Designing a minibinder for a Burkholderiaceae response regulator

The target is a response regulator from Burkholderiaceae, or possibly one domain of it: MKVLFVDDQRDLADMMADLASGLGHETHCAYDGATALECTSREAFDIVIVDISLPDFNGEELCRLIRKGRSKKAQLIALTGHRDLSKQADLSVFDSRFLKPITVRQLRGILDRS

The starting binder is: SDDDDDEEDERVYEALLEEADALMEALQALMAAIFRAPPEDRPALEEVYRYYLRELRDVVRRIRRARRARQ

The predicted pose of the binder on its target:
């Protein structure tokens, strides 16, 4: 599958992308919402995994914009931190949500289903 | 039983995946601990987080190498 990881914590984003690559997938990183929107507008991703706490976008708003482009059919997955658990965010635009970092078991469940 | 490198390669790959999963669960717990910690305790916890993240990145590099060897 073609997977985009979106997280401003660069070391964490890179590690998750490298893990998914080690599971046999094509992976890309974006470290802010603007880059993610550009990437998803230029090509069709199968899965976009988004930290909802981005520095430049609300993760929900980003996903609504992604739904208007070439990646409109992508599976959209929210990653949440503990700060996000104490907030009531509308995550209904996402297909699934996980606590970050996403685990190997969770990634395999998402990626190996197809 | 002394001719099956493919079974050993698969065991190594799967063992690395399990190790990565355990480290990821530890990182989740560390993120929770850092969030709850008083400010004076956070630098020490962040050092532990960086250590585990480095360990995980090494395991992930080994996973990628092990996958290429299976192809």
């Amino acid at each position: 599958m073609k997977v985009l990881f979106v997280d401003d914590q660069r070391d964490l984003a890179d590690m998750m992308a490298d893990l998914a690559s080690g599971l046999g997938h094509e992976t890309h990183c974006a470290y802010d919402g603007a880059t993610a929107l550009e990437c998803t507008s230029r090509e069709a991703f199968d899965i976009v995994i988004v930290d909802i706490s981005l520095p430049d976008f609300n993760g929900e708003e980003l996903c609504r914009l992604i739904r208007k482009g070439r990646s409109k059919k992508a599976q959209l997955i929210a990653l949440t931190g503990h700060r996000d658990l104490s907030k009531q965010a509308d995550l209904s635009v996402f297909d699934s949500r996980f606590l970050k970092p996403i685990t190997v078991r969770q990634l395999r469940g998402i990626l190996d289903r197809s | 039983s002394d001719d099956d490198d493919d079974e050993e390669d698969e065991r190594v790959y799967e063992a690395l995946l399990e190790e990565a999963d355990a480290l990821m669960e530890a990182l989740q717990a560390l993120m929770a601990a850092i969030f709850r910690a008083p400010p004076e305790d956070r630098p020490a916890l962040e050092e532990v987080y960086r250590y585990y993240l480095r360990e995980l990145r090494d395991v992930v590099r080994r996973i990628r190498r092990a996958r290429r060897a299976r192809q």

All structures and binding effects described here come from computation rather than measurement.

The starting design is the first incumbent, the design to beat. Is a candidate carrying P43R, in the binder's second helix, better, worse or tied?

Result: A predicted tie, so the incumbent stays. Neither proline nor arginine keeps in contact with the target here, which probably explains why such different side chains fare alike.

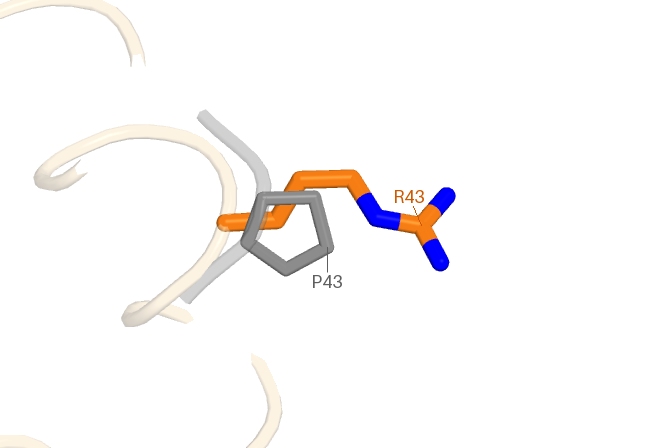
P43R, with the old side chain gray and the new one orange; target residues, blue in close-ups, are too distant to be drawn here. Here and below, any dashes link polar atoms that lie close in one sampled model; only those that persist from model to model count as bonds in the text.

Do A20K, Q28D, F35D and R67Q together compromise recognition of the target?

Result: Yes, predicted recognition is severely compromised. In the incumbent, A20 grazes target V104, Q28 hydrogen-bonds to the backbone of target L99 and P101, F35 rests on target H82 and R83, and R67 lies along target G22 to G24. The candidate cannot be placed reliably. New charges along the first helix may be costly to bury, but no single mutation can be blamed.

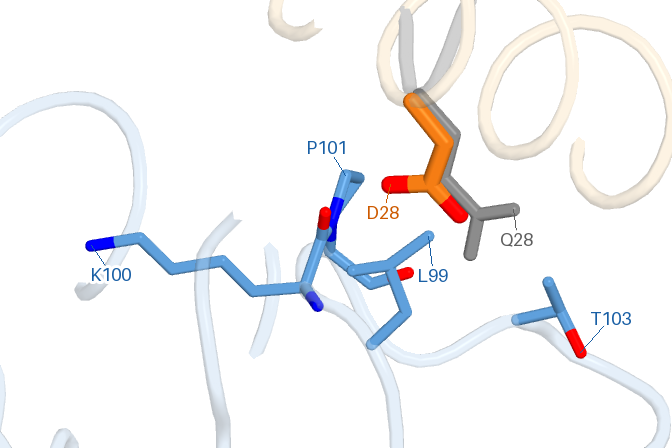
Q28D, overlaid on the earlier design's pose, with target L99, K100, P101 and T103.

Is the combination of M24H, V60W and R64K positive, negative or null for affinity?

Result: Strongly negative, by prediction. The incumbent's M24 and V60 both lean on target M15 and L19, while its R64 forms a salt bridge with target D18. No dependable pose emerges for the candidate. A polar histidine and a bulky tryptophan may suit that hydrophobic patch poorly, though their effects are not separated.

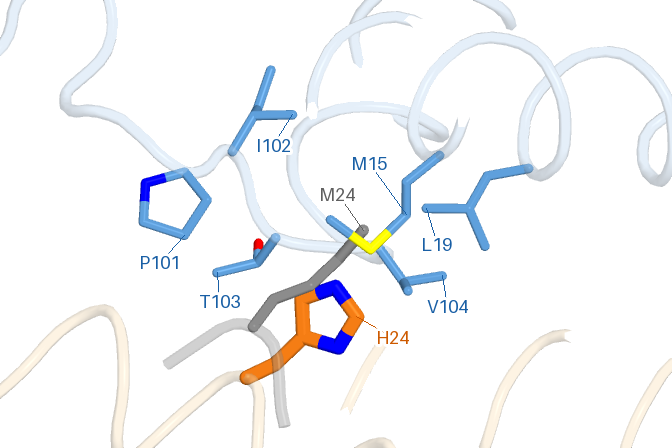
M24H with target M15, L19 and P101 to V104.

Is M24K alone, in the first helix, expected to increase the binder's affinity?

Result: No; a large decrease is expected. Binder M24 fits against target M15, L19 and T103, and with lysine there the binding arrangement becomes uncertain. Both side chains are long and flexible, so the likely problem is the charge, which would have to shed water among mostly nonpolar neighbours.

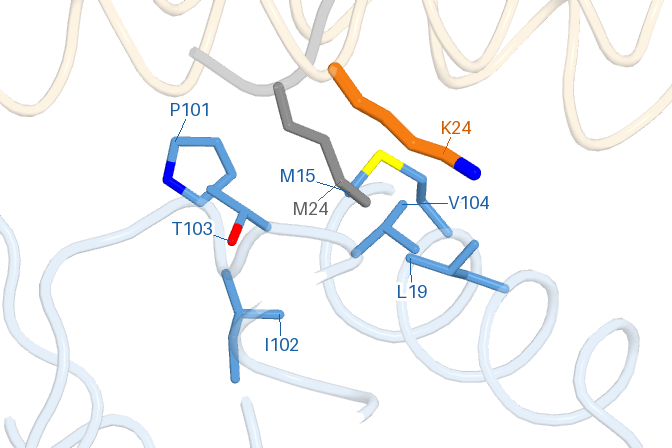
M24K beside target M15, L19 and P101 to V104.

Do Y13M, E14Y and F35Y, all in the first helix, reduce affinity for the target?

Result: Yes, they reduce predicted affinity. Binder position 13 gives up its hydrogen bond to the backbone of target G22, and position 14 its salt bridge with target R108. Binder Y35 still meets target H82 and R83. New hydrogen bonds from binder Q28 and R67 apparently fail to offset these losses and reduced packing elsewhere, including that of binder M24 against target M15.

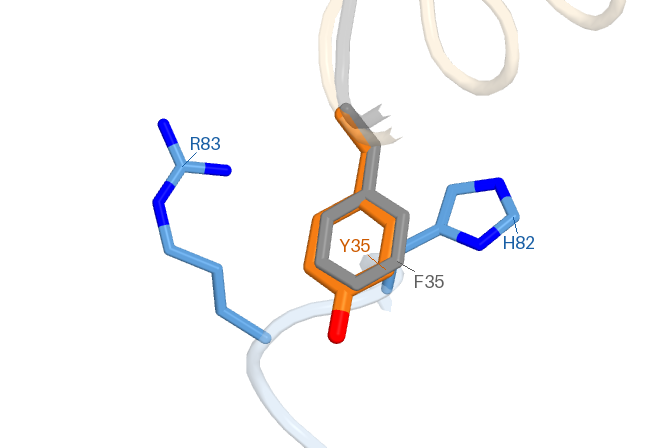
F35Y with target H82 and R83, the old binder overlaid on the new pose.

How would you tag the D21V candidate: better, worse or tie?

Result: Far worse, as modelled. From the first helix, D21 hydrogen-bonds to the backbone of target V104 and R105, where a target helix begins. Exposed backbone NH groups at a helix start welcome an acceptor. Valine's side chain offers none, a plausible reason why the candidate finds no convincing placement.

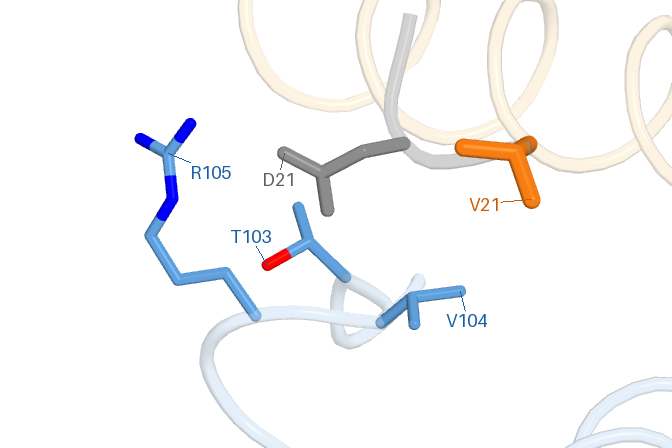
D21V with target T103, V104 and R105.

Is recognition compromised by E14R, M24E, M31Q and R64A?

Result: Yes, modelled recognition suffers. The binder loses its salt bridges to target R108 and D18, and its Q31 only brushes target K100 and P101, where methionine sat closely. In a shifted pose, binder E24 leaves target M15 and L19 and hydrogen-bonds to the backbone of target V104. Lost hydrophobic packing may contribute, alongside the lost charge pairs.

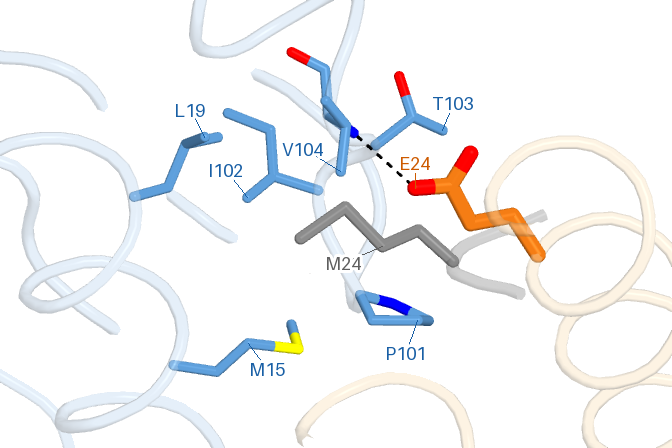
M24E near target M15, L19 and P101 to V104.

Would you rate M31W, in the first helix, as positive, negative or null for affinity?

Result: Negative, the prediction says. The tryptophan keeps methionine's contact with target K100 but exchanges target P101 for Q9. A turn away, binder Q28 loses its hydrogen bond to the backbone of target L99. The rigid rings may fit this loop less readily than a flexible methionine.

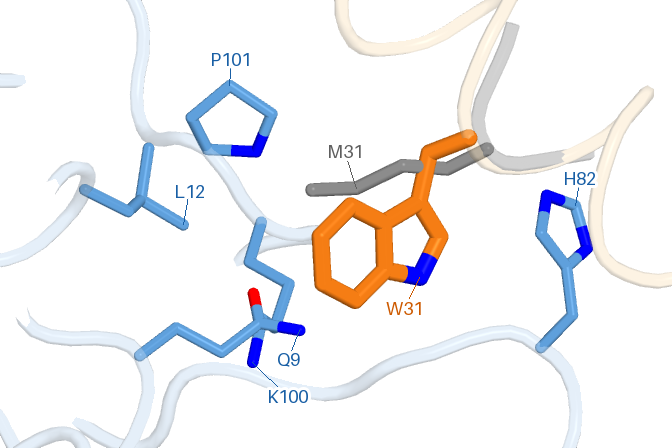
M31W with target Q9, L12, H82, K100 and P101.

Is L53R, in the second helix, expected to increase affinity?

Result: Yes, an increase is expected, and this candidate becomes the incumbent. Leucine only skims target D11 and M15, whereas arginine lies against target M15 and forms a salt bridge with target D18. Its long stem and charged tip seem suited to a helix mixing nonpolar and acidic residues. The pose shifts: binder L27, Q28 and M31 gain contacts with target M15, L12 and Q9, respectively, while binder L17 leaves target L23 and V104.

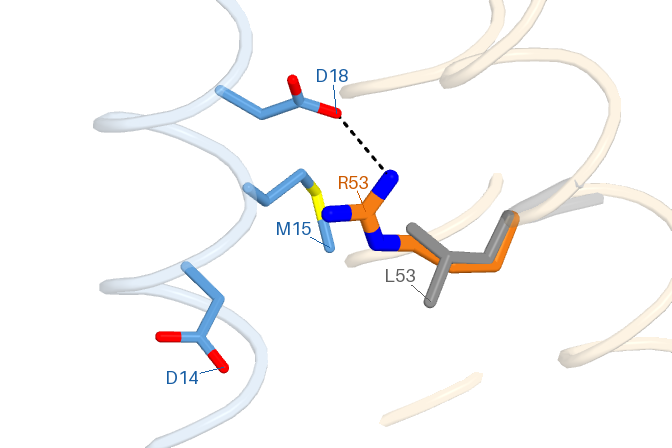
L53R with target D14, M15 and D18, the old binder overlaid on the new pose.

Does R53Y reduce the binder's affinity for the target?

Result: Yes, computed affinity falls sharply, so R53 stays. Tyrosine loses both the salt bridge with target D18 and the packing against target M15, making only glancing contact with target Q9 and L12 as the pose moves again. Size alone apparently cannot replace arginine's charge and flexibility.

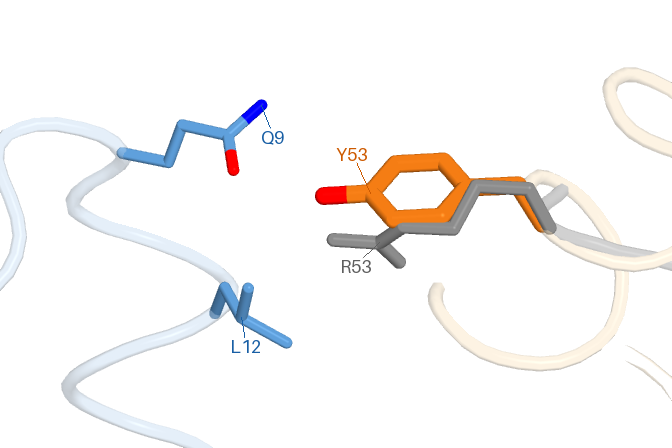
R53Y with target Q9 and L12, the old binder overlaid on the new pose.

Which tag fits a candidate with A20V, Q28D and R57Q: better, worse or tie?

Result: Much worse, by prediction. Binder V20 gains packing against target L19 and V104, and position 57 loses only a faint contact with target D18. Binder D28 keeps target P101 but, unlike glutamine, misses target L12. That shorter, charged side chain is a reasonable suspect, although Q28D is not tested alone.

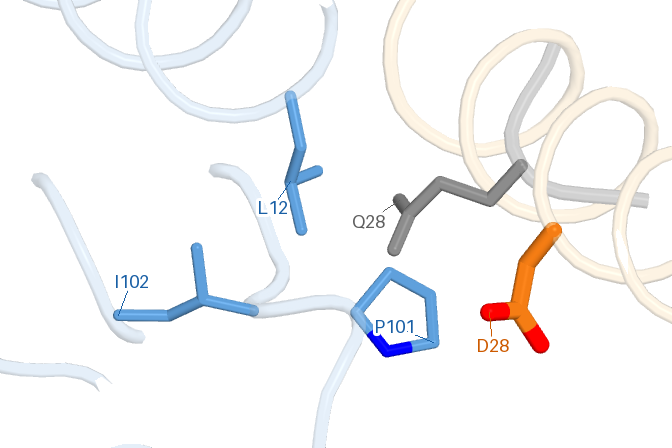
Q28D with target L12, P101 and I102.

Do L17M, Y49A, R64Q and R67L compromise recognition?

Result: Yes, predicted recognition is badly compromised. Binder position 17 moves from target R108 to V104 and R105, and alanine at 49 loses tyrosine's contact with target D11. Replacing the arginines removes hydrogen bonds to target S21 and the backbone of target G22, and binder R53 slips off target M15. The second helix's losses seem to outweigh new contacts along the first.

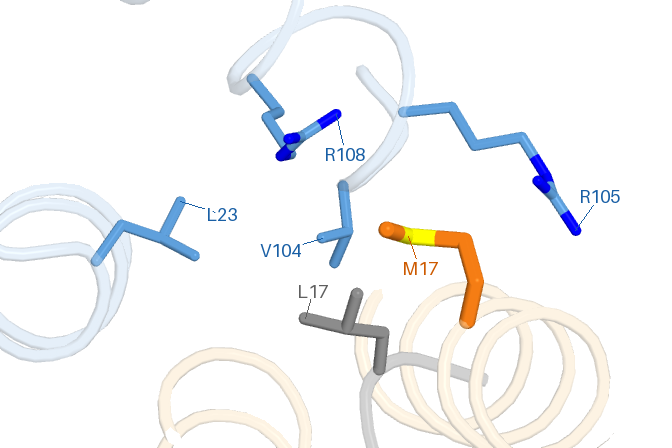
L17M with target L23, V104, R105 and R108.

Are L56Y, R64A and R67H, all in the second helix, jointly positive, negative or null for affinity?

Result: Positive, as computed, and all three enter the incumbent. Binder Y56 keeps leucine's packing against target M15 and adds a hydrogen bond to that residue's backbone. Binder A64 gives up a hydrogen bond to target S21 but stays against target G22, while binder H67 bonds to the backbone of target L23 in place of G22. Binder M24 also gains target M16 and V104. Pairing packing with backbone hydrogen bonds may be the advantage, but the credit belongs to the set.

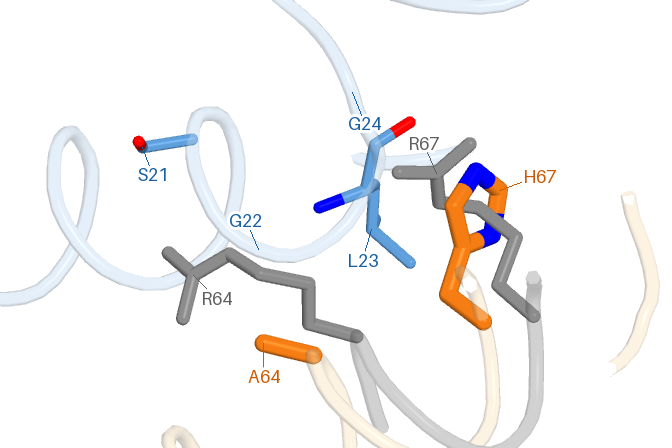
R67H and R64A with target S21, G22, L23 and G24.

Should E8R, D21N and R57A be expected to increase affinity?

Result: No; little change is expected, and the incumbent stays. Binder positions 8 and 57 have no lasting target contact before or after. Binder N21, like aspartate, touches target V104 and hydrogen-bonds to its backbone. Taken with D21V, this suggests that the position needs hydrogen bonding more than charge.

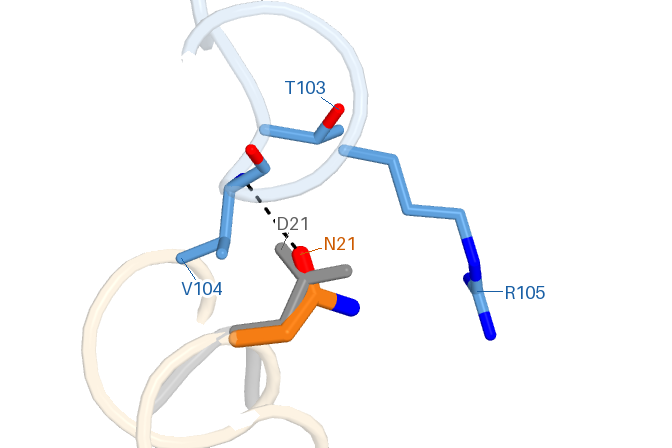
D21N with target T103, V104 and R105.

Does H67Y, near the end of the second helix, reduce affinity?

Result: No, it leaves predicted affinity about as it is, and H67 is kept. Both rings rest on target L23 and hydrogen-bond to its backbone. Tyrosine also reaches target G24, which appears to add little.

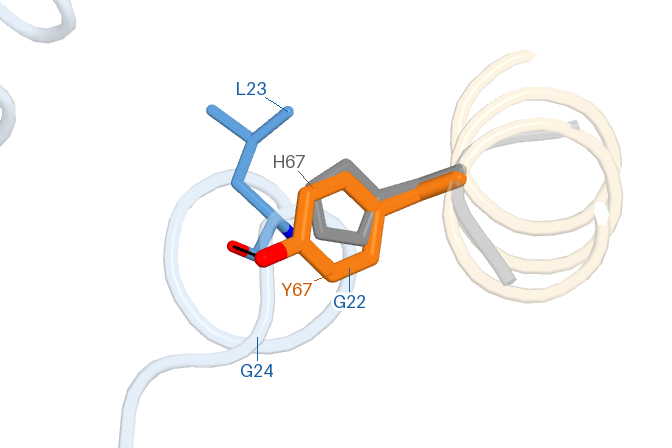
H67Y with target G22, L23 and G24.

Is a candidate with Q28V, M31V and Y49N better, worse or tied?

Result: Far worse in the prediction. Binder V28 still meets target L12 and P101 but lacks glutamine's hydrogen bond to the backbone of target I102. Binder V31 loses methionine's contacts with target D11 and L12, and binder N49 loses tyrosine's packing and hydrogen bond with target D11. Every replacement is shorter, so insufficient reach may be their shared problem.

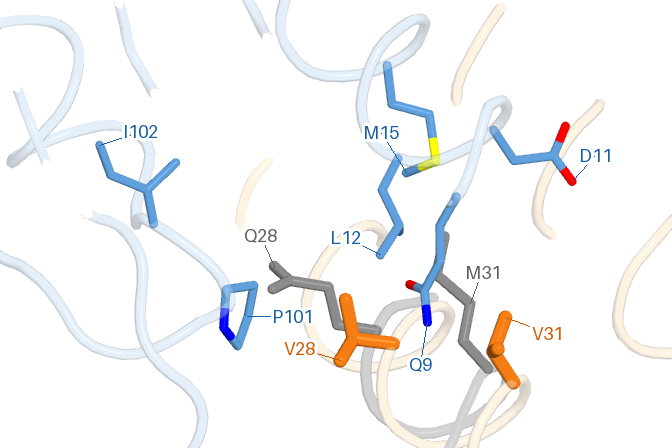
Q28V and M31V with target Q9, D11, L12, M15, P101 and I102.

Do D21N, M24L, E25L and Y49F compromise recognition of the target?

Result: No, predicted recognition improves, and all four are carried forward. Binder L25 settles against target P101, whereas glutamate had no regular partner. Binder N21 preserves the backbone bond to target V104, and binder L24 keeps target M15 while leaving target M16 and V104. Binder F49 stays against target D11 without the hydrogen bond. Binder R53 leaves target M15 and D18 and pairs with target D11. The new nonpolar contact at 25 could explain the gain, but it is not isolated.

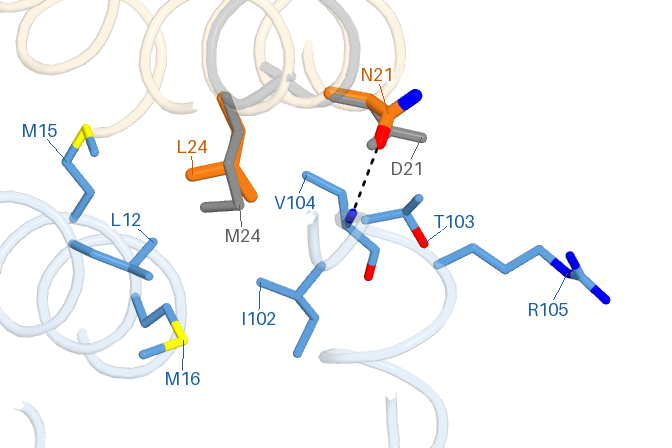
M24L and D21N with target L12, M15, M16 and I102 to R105.

How do L24F, L27F and A64S rate for affinity: positive, negative or null?

Result: Strongly negative, as modelled. Binder F24 reaches beyond target M15 to L12, M16 and I102 to V104, while binder F27 and S64 retain target M15 and G22, respectively. The contacts do not explain the drop. Crowding by the rings is one possibility, since touching more of the target need not mean fitting it better.

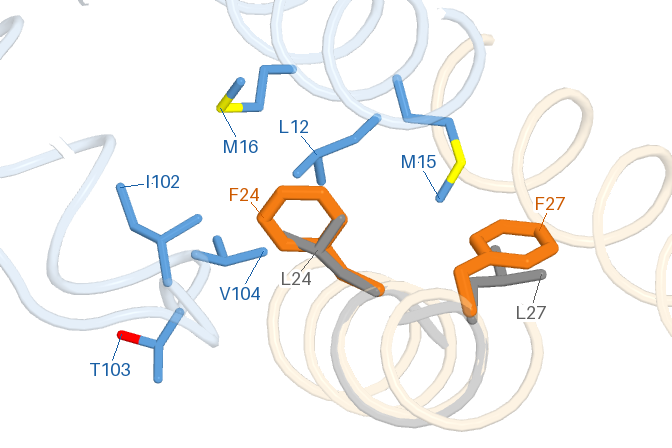
L24F and L27F with target L12, M15, M16 and I102 to V104.

Are E14G, F49L, Y56N and V60L expected to increase affinity?

Result: No; a large decrease is expected. Binder N56 still touches target M15 but lacks tyrosine's hydrogen bond to its backbone. Binder L49 keeps target D11, and binder L60 keeps target D18 and L19. Both position 14 and binder L17 lose touch with target R108. The missing hydrogen bond may matter, as may glycine's tendency to loosen a helix.

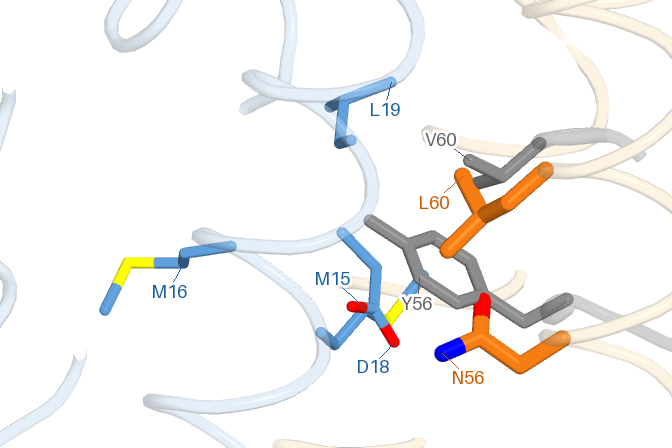
V60L and Y56N with target M15, M16, D18 and L19.

The best design overall carries D21N, M24L, E25L, Y49F, L53R, L56Y, R64A and R67H, and is predicted to bind far better than the start, with a confidently modelled interface. Its sequence is: SDDDDDEEDERVYEALLEEANALLLALQALMAAIFRAPPEDRPALEEVFRYYRREYRDVVRRIARAHRARQ

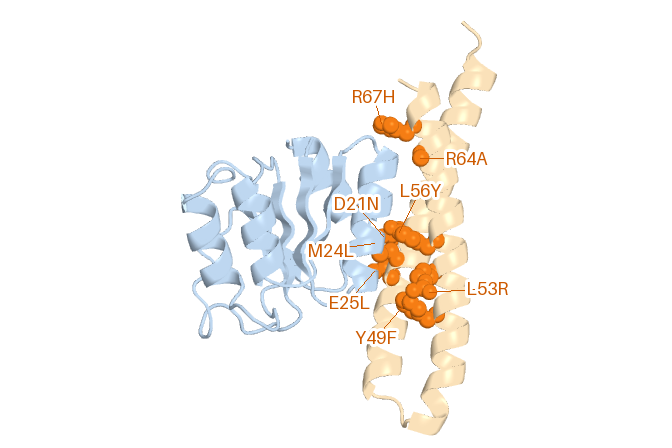
The whole final complex, with the target pale blue, the binder pale orange and side chains that differ from the start as orange spheres.

On the binder's first helix, the predictions favor moderately sized hydrophobic residues interspersed with polar side chains that reach the target's backbone. Leucine or methionine at 24 and leucine at 27 cover target M15, methionine at 31 meets target L12, and leucines at 25 and 17 touch target P101 and R108. Position 21 suits aspartate or asparagine, bonding to the backbone of target V104, and position 28 suits glutamine, bonding to that of target I102.

On the second helix, they favor an aromatic ring at 49 against target D11, arginine at 53 within reach of target D11 or D18, and tyrosine at 56 on target M15. Valine at 60 meets target D18 and L19, alanine at 64 sits against target G22, and histidine or tyrosine at 67 bonds to the backbone of target L23. Among the adopted mutations, only L53R shows its predicted benefit alone.

The predictions argue against valine at 21, lysine at 24, tryptophan at 31 and tyrosine at 53. Less directly, combined mutations warn against other polar or bulky residues at 24, aspartate at 28, and shortening the side chains at 28, 31, 49 and 56.